# Side-chain substitutions in a minibinder against a TrmB family regulator

The target was a TrmB family transcriptional regulator from Archaeoglobi, possibly a single domain of that protein.

Target sequence: MMSIKQMAKTMDCKSFLQCFFGLNSEDVRVYEALSMGFERIEDISKFVGKKENSVYKSLQKLMISGLAYREKKVIEGGGYYFVYKPTPKSEIAREIENVLNELCEKVKSLMRDFLDSGPRLQGLRNLQ

Starting minibinder sequence: SDELERMYINLQKKAIAIARMIRRLERRSDDGGDDDDEELLMSILEKLLIIVNFALGFVEEMMEEERRRRRRQ

Here is the predicted structure of the unmutated complex.
Amino acid sequence: MMSIKQMAKTMDCKSFLQCFFGLNSEDVRVYEALSMGFERIEDISKFVGKKENSVYKSLQKLMISGLAYREKKVIEGGGYYFVYKPTPKSEIAREIENVLNELCEKVKSLMRDFLDSGPRLQGLRNLQ
Amino acid sequence: SDELERMYINLQKKAIAIARMIRRLERRSDDGGDDDDEELLMSILEKLLIIVNFALGFVEEMMEEERRRRRRQ
Repeated sequence: MMSIKQMAKTMDCKSFLQCFFGLNSEDVRVYEALSMGFERIEDISKFVGKKENSVYKSLQKLMISGLAYREKKVIEGGGYYFVYKPTPKSEIAREIENVLNELCEKVKSLMRDFLDSGPRLQGLRNLQ
Repeated sequence: SDELERMYINLQKKAIAIARMIRRLERRSDDGGDDDDEELLMSILEKLLIIVNFALGFVEEMMEEERRRRRRQ
């Protein structure tokens, strides 16, 4: 896991997503393709220059992370296929804010307990 | 958008609160405390502040992108 200091030294918006969500550079390229409007695995595969199975694996990681979702498209006459779309950036930001709200509240509680009780805050070890 | 601005302000408040907590621990350490639990708490606060600062950058970039789109319309 990348340290917080390493994150601070090298981070831009792409680097933050990699570190926060545990994505490699290939996963980020697939996310970029979605952001450009590529929705089908075959089109994404051509754009990023990777095999469809590799793109599928990246899309699954993105969906598990909440950065992408898919929609079923029914074909006139029968059958279906999936299109993949990026989660809106505002929704991603809201999720990040929610996680930070929770962490900040927990840290405030630990700080209060430390100042009132002195050393040996058992909760500190669980946050590392 | 109003939501992005709200997020930015809330994250700024968190950064300020964390910085205040760090300063308070520094004053206590100067008063003669040398404690493994204090050092651990300081490390957690510093890490959290870094994460909040990067989240601020993410939201700020989104706000700037939104302003650019409005100018093109």

All structures and binding effects described here were computed, and however reasonable they seem, none was measured.

1. The first round introduced p.Glu38Ile into the binder's second helix, and predicted affinity was lower than for the starting design. Both side chains lay against target Phe114, but elsewhere binder Arg24, Phe54 and Met62 lost contact with target Met111, Met11 and Ser90, respectively. The branched isoleucine may have shifted the way the binder sat, and the substitution was dropped.

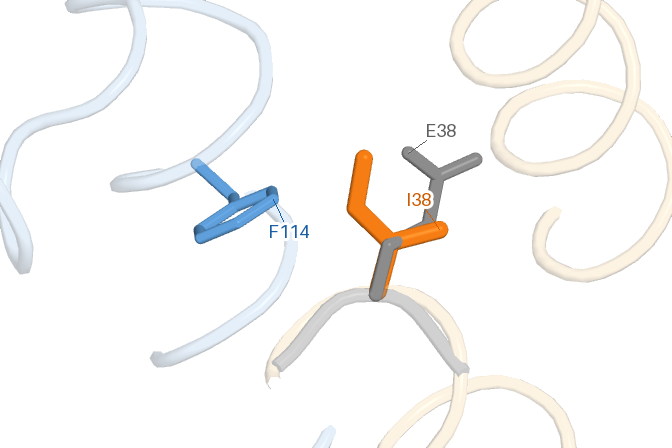
The p.Glu38Ile site beside target Phe114, with the old binder superimposed on the new pose, the old side chain in gray, the new one in orange and the target residue in blue. Dashes in these pictures mark polar contacts in a single prediction; the text counts only contacts that most of the models share.

2. With p.Leu48Gln, also in the second helix, the binder was predicted to bind worse. Leucine had rested against target Leu103, Cys104 and Val107, whereas glutamine no longer reached Cys104. A polar amide probably suited this nonpolar patch poorly, since it gave up contact with water without finding a hydrogen-bonding partner. Leu48 was kept.

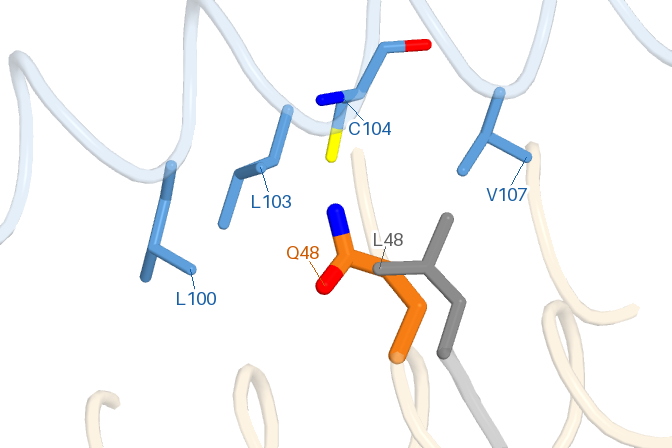
The p.Leu48Gln site with target Leu100, Leu103, Cys104 and Val107.

3. The neighbouring substitution p.Lys47Leu left predicted affinity essentially unchanged. Lysine had touched target Ile4, while leucine made no consistent contact with the target. The Ile4 contact therefore seemed to contribute little in this pose, and the starting design remained the current lead.

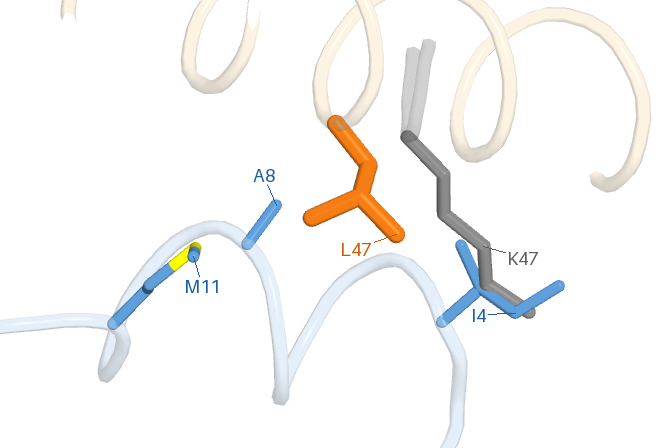
The p.Lys47Leu site with target Ile4, Ala8 and Met11.

4. The calculation disfavored p.Arg28Ser, late in the binder's first helix. Arginine had extended across target Phe114 and Leu115, and serine engaged neither. Although charged at its tip, arginine has a hydrocarbon stem that can cover nonpolar surface, and the loss of that reach was the likely cost. Arg28 was retained.

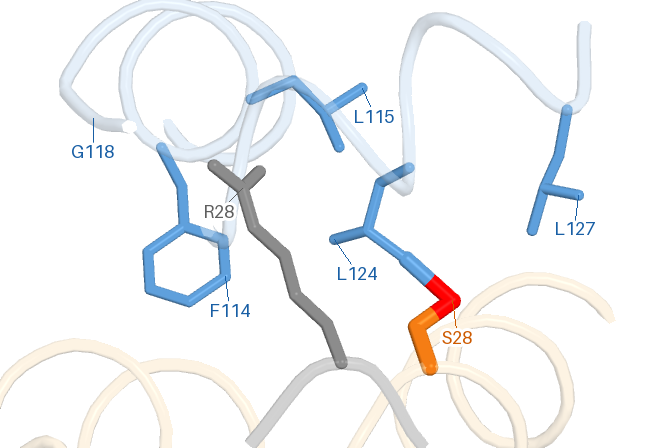
The p.Arg28Ser site with target Phe114, Leu115, Gly118, Leu124 and Leu127.

5. The variant carrying p.Ile51Leu, in the second helix, scored above the current lead. Isoleucine had contacted target Ile4 and Leu100, whereas leucine met Phe20. Binder Phe54 also gained a contact with target Cys19, and binder Glu3 added close packing against target Arg94. Because the two isomers differ mainly in where they branch, the gain probably came from shape, with leucine fitting the hydrophobic surface more comfortably. This variant became the current lead.

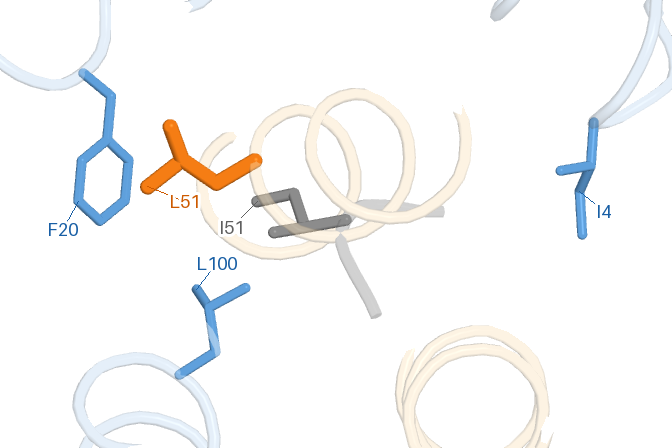
The p.Ile51Leu site with target Ile4, Phe20 and Leu100.

6. Applied to that design, p.Met7Ala in the first helix gave a poorer predicted binder. Methionine had spanned target Ala93, Arg94 and Glu97, but alanine only grazed Ala93 and Glu97. Binder Arg6 lost its salt bridge to target Glu97, and binder Asn10 its hydrogen bond to target Asn101. Binder Glu3 traded its packing against target Arg94 for contacts with Ser90, including a hydrogen bond, and binder Leu11 reached target Leu100. The long methionine appeared to hold its polar neighbours in place, and it was kept.

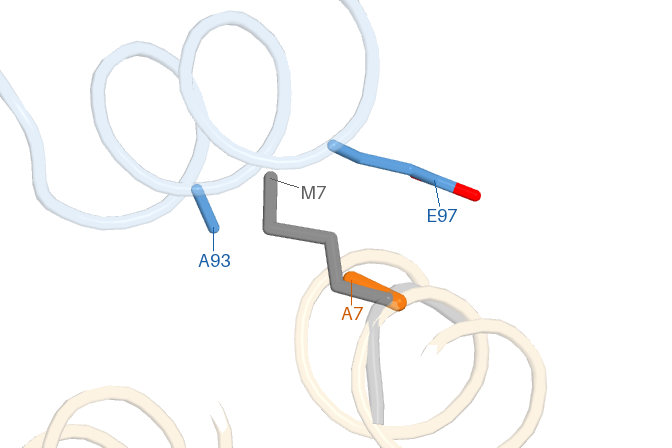
The p.Met7Ala site with target Ala93 and Glu97, with the old binder superimposed on the new pose.

7. In the loop between the binder's helices, p.Gly33Glu made no appreciable difference to predicted affinity. Neither residue engaged the target, so the added charge had no partner there. Binder Glu3 lost its packing against target Arg94, apparently at little cost, and the substitution was not adopted.

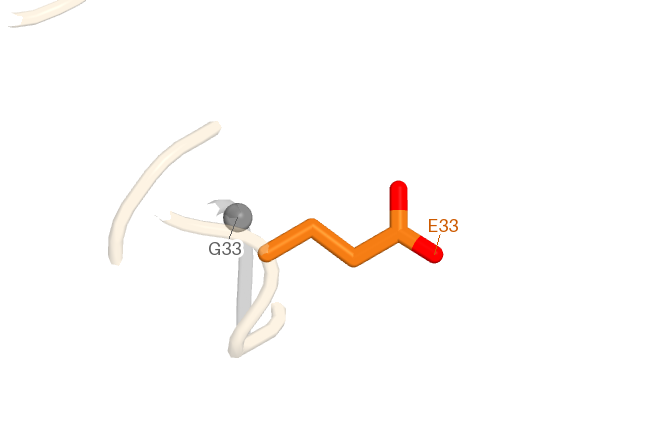
The p.Gly33Glu site, with the old binder superimposed on the new pose and no target residue near enough to show.

8. This round tested p.Arg28Met, which scored level with the current lead. Methionine preserved the contacts with target Phe114 and Leu115, and binder Met21 gained one with target Val107. Read alongside the serine variant, this suggested that the position needed a long side chain with nonpolar surface, and that the positive charge was dispensable. Arginine stayed in place.

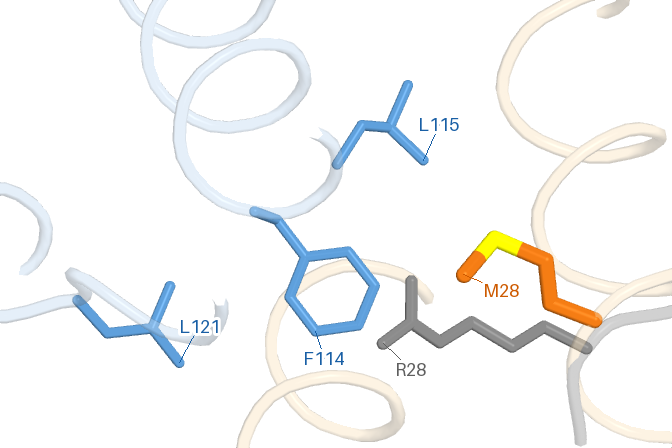
The p.Arg28Met site with target Phe114, Leu115 and Leu121.

9. Predicted affinity was about the same after p.Asp31Thr, at the end of the first helix. Neither aspartate nor threonine made lasting contact with the target, which probably explained why removing the charge mattered so little. The current lead was unchanged.

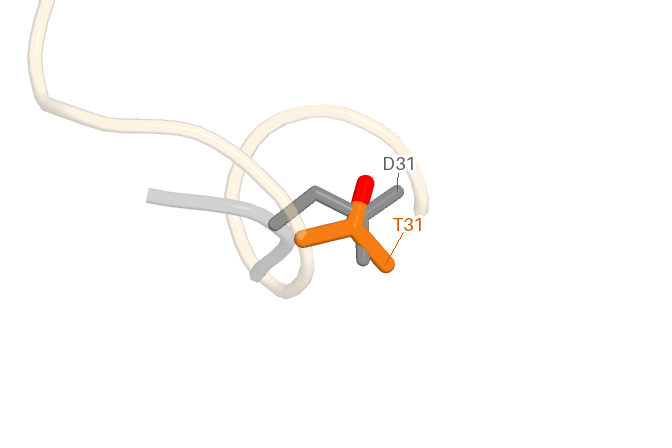
The p.Asp31Thr site, with the old binder superimposed on the new pose and no target residue in range.

10. The calculation neither favored nor disfavored p.Glu38Ala. Even the small alanine kept the contact with target Phe114, so the carboxylate seemed unnecessary. The earlier penalty for isoleucine was thus more plausibly due to its bulk close to the backbone than to the loss of charge. Glu38 was retained.

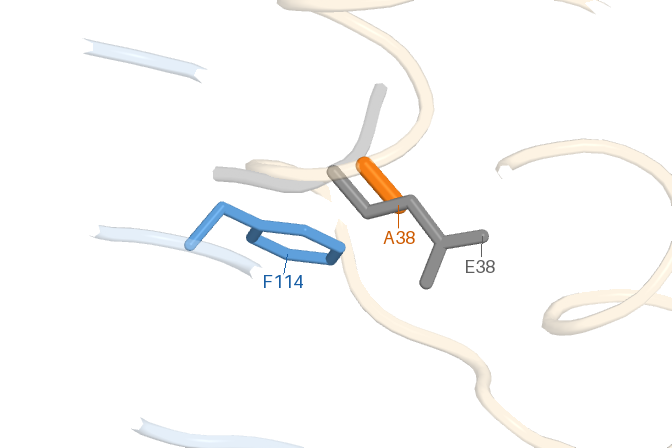
The p.Glu38Ala site beside target Phe114.

11. With p.Leu25Tyr in the first helix, the binder was predicted to bind far worse. Leucine had nestled against target Met111 and Phe114. The variant could not be placed reliably on the target, so no contacts could be assigned to tyrosine. Its larger, rigid ring and polar hydroxyl may not have fitted the space that leucine occupied, and the substitution was rejected.

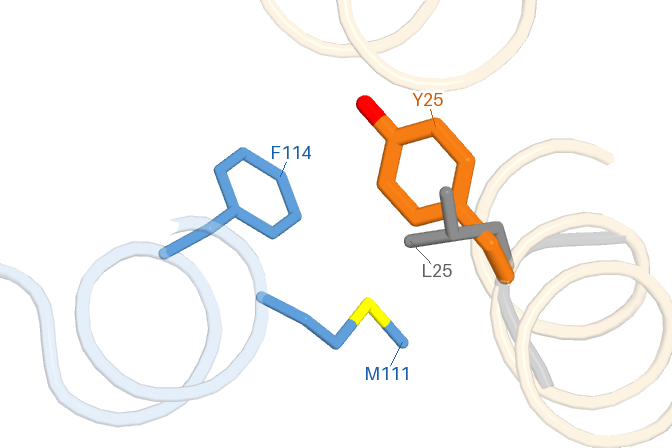
The p.Leu25Tyr variant superimposed on the earlier design's pose, with target Met111 and Phe114.

12. The substitution p.Phe54Gly, in the second helix, produced a better predicted binder. Phenylalanine had contacted target Met11, Phe16 and Cys19, while glycine only brushed Phe16. However, binder Lys47 and Leu48 now met the target's Met7, and Lys47 also formed a hydrogen bond to that residue's backbone. Glycine usually destabilizes a helix and offers little surface, so the benefit was probably indirect: removing the ring may have let the target's N-terminal segment settle against the binder. This variant became the current lead.

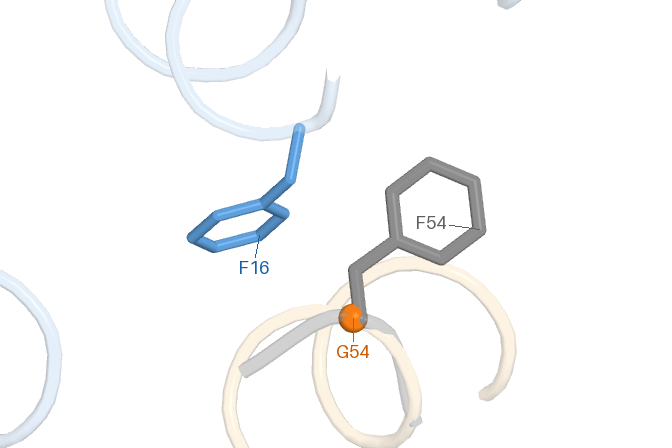
The p.Phe54Gly site beside target Phe16, with the old binder superimposed on the new pose.

13. On this background, p.Arg24Ile in the first helix was predicted to bind about as well as the current lead. Isoleucine touched target Met111 and Leu115, just as arginine had. As at binder position 28, nonpolar contact seemed to matter more than charge. The substitution was not carried forward.

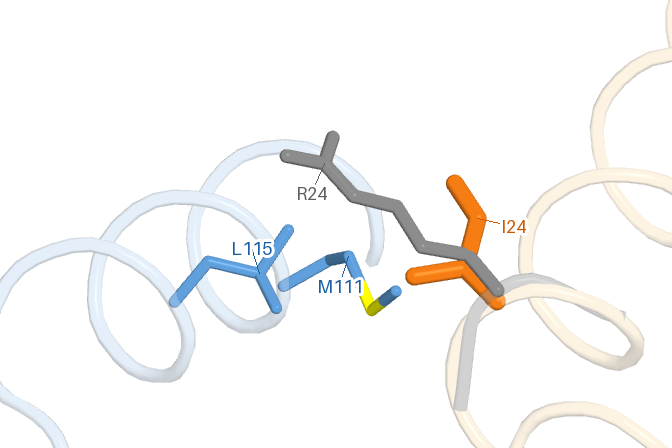
The p.Arg24Ile site with target Met111 and Leu115.

14. The variant with p.Asp31Glu was a comparable predicted binder. Lengthening the acidic side chain by a methylene group still left it clear of the target, in keeping with the tolerance already shown to threonine. Aspartate was kept.

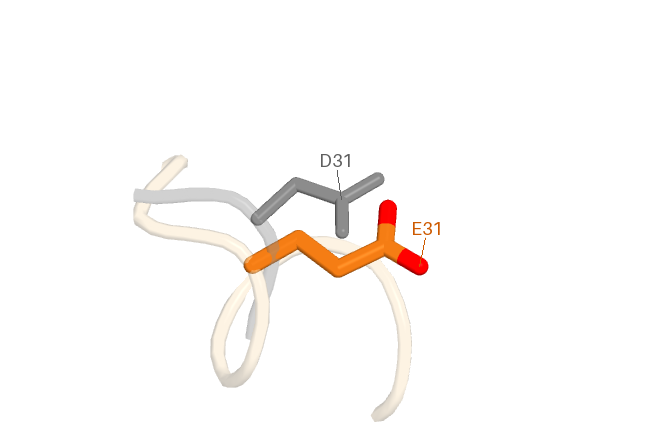
The p.Asp31Glu site, with no target residue near enough to show.

15. For p.Arg20Gly, in the first helix, predicted affinity held steady. Arginine had made no persistent contact with the target, and glycine made none either. Any cost to helix stability was not evident in the outcome, and the current lead stood.

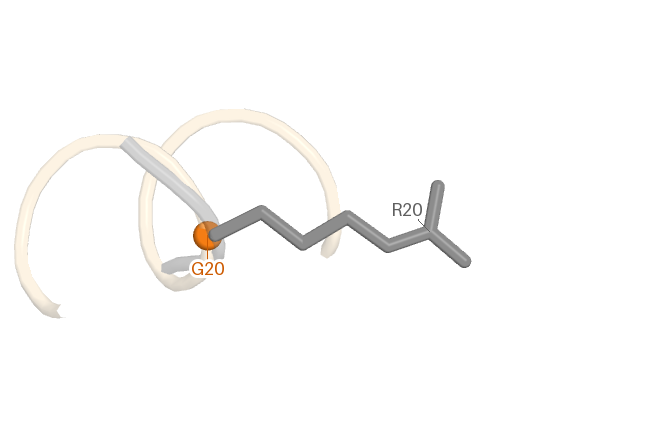
The p.Arg20Gly site, with no target residue in range.

16. The conservative substitution p.Lys14Arg, also in the first helix, scored on a par with the current lead. Lysine had lain against target Asn101 and Cys104, with its charge near the like charge of target Lys108. Arginine kept that packing, added a hydrogen bond to Asn101 and formed a salt bridge with target Glu105. Meanwhile, binder Lys47 lost its hydrogen bond to the backbone of target Met7. These changes may have offset one another, and Lys14 was retained.

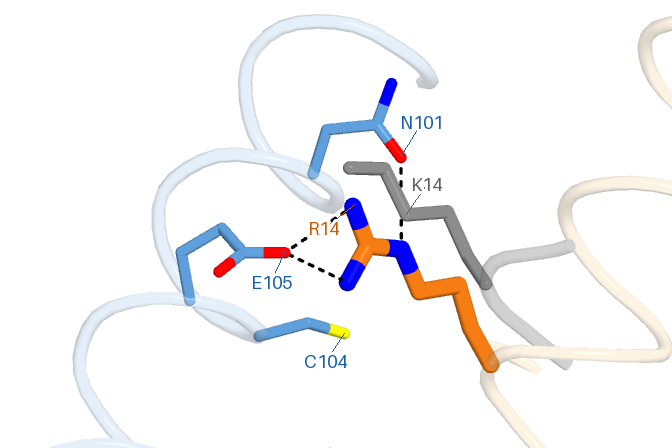
The p.Lys14Arg site with target Asn101, Cys104 and Glu105.

17. One helical turn further along, p.Ala17Glu was predicted to bind neither better nor worse. Alanine had not engaged the target, whereas glutamate formed a salt bridge with target Lys108. Surface ion pairs often return little more than the cost of displacing water and ordering flexible side chains, which may have applied here. Alanine was kept.

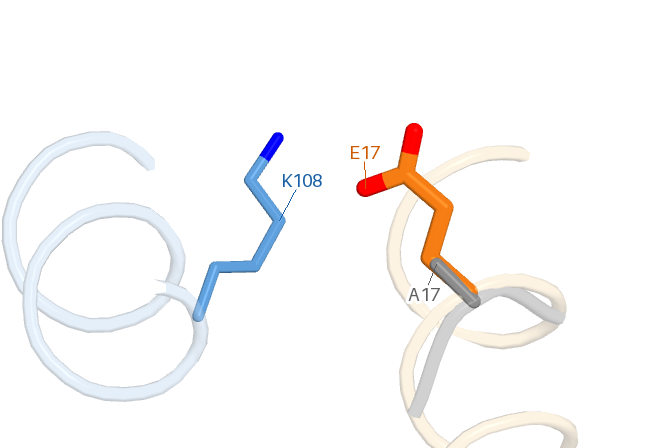
The p.Ala17Glu site beside target Lys108.

18. The loop substitution p.Gly33Glu was tested again, now with Gly54 in the binder, and predicted affinity was much the same as that of the current lead. The position stayed out of contact with the target whichever residue it held, and the substitution was not adopted.

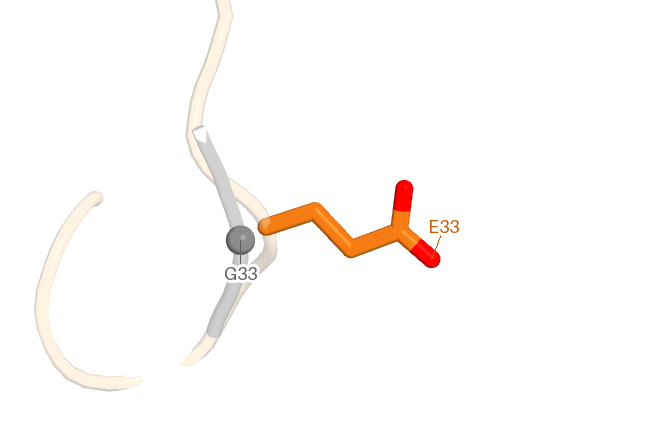
The p.Gly33Glu site, with no target residue close enough to be drawn.

The best design overall was the one from round 12, which combined p.Ile51Leu with p.Phe54Gly. It was predicted to bind far better than the starting design, and its interface was modelled with confidence.

Final minibinder sequence: SDELERMYINLQKKAIAIARMIRRLERRSDDGGDDDDEELLMSILEKLLILVNGALGFVEEMMEEERRRRRRQ

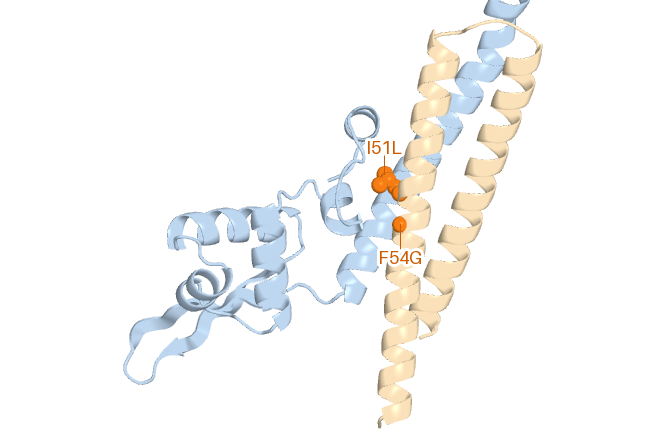
The final complex, with the target in pale blue, the binder in pale orange and the side chains that differ from the start as orange spheres.

Taken together, the predictions favored a binder that laid well-fitted nonpolar side chains along the target helix running from Lys89 to Leu115. At one end, binder Met7 covered target Ala93, Arg94 and Glu97, and needed more reach than alanine offered. In the middle, binder position 48 favored hydrophobic leucine over glutamine against target Leu103, Cys104 and Val107. At the other end, target Met111, Phe114 and Leu115 were best served by leucine at binder position 25 and a long side chain, arginine or methionine, at 28, while position 24 accepted arginine or isoleucine. Binder Met21, Leu41, Leu45, Val52, Phe58 and Met62 added nonpolar contacts, and binder Glu3, Arg6 and Glu65 formed salt bridges with target Arg94, Glu97 and Lys89, although none of these positions was varied.

Facing the target's N-terminal region, the predictions favored leucine at binder position 51, which finally lay against target Met2, Met7 and Met11, and open space at position 54, where glycine was the only replacement tried. They argued against an aromatic ring at binder position 25 or 54, isoleucine at 38, a polar amide at 48 and short side chains at 7 or 28. New salt bridges from binder positions 14 and 17 brought no predicted gain, and neither did substitutions away from the interface at 20, 31 and 33.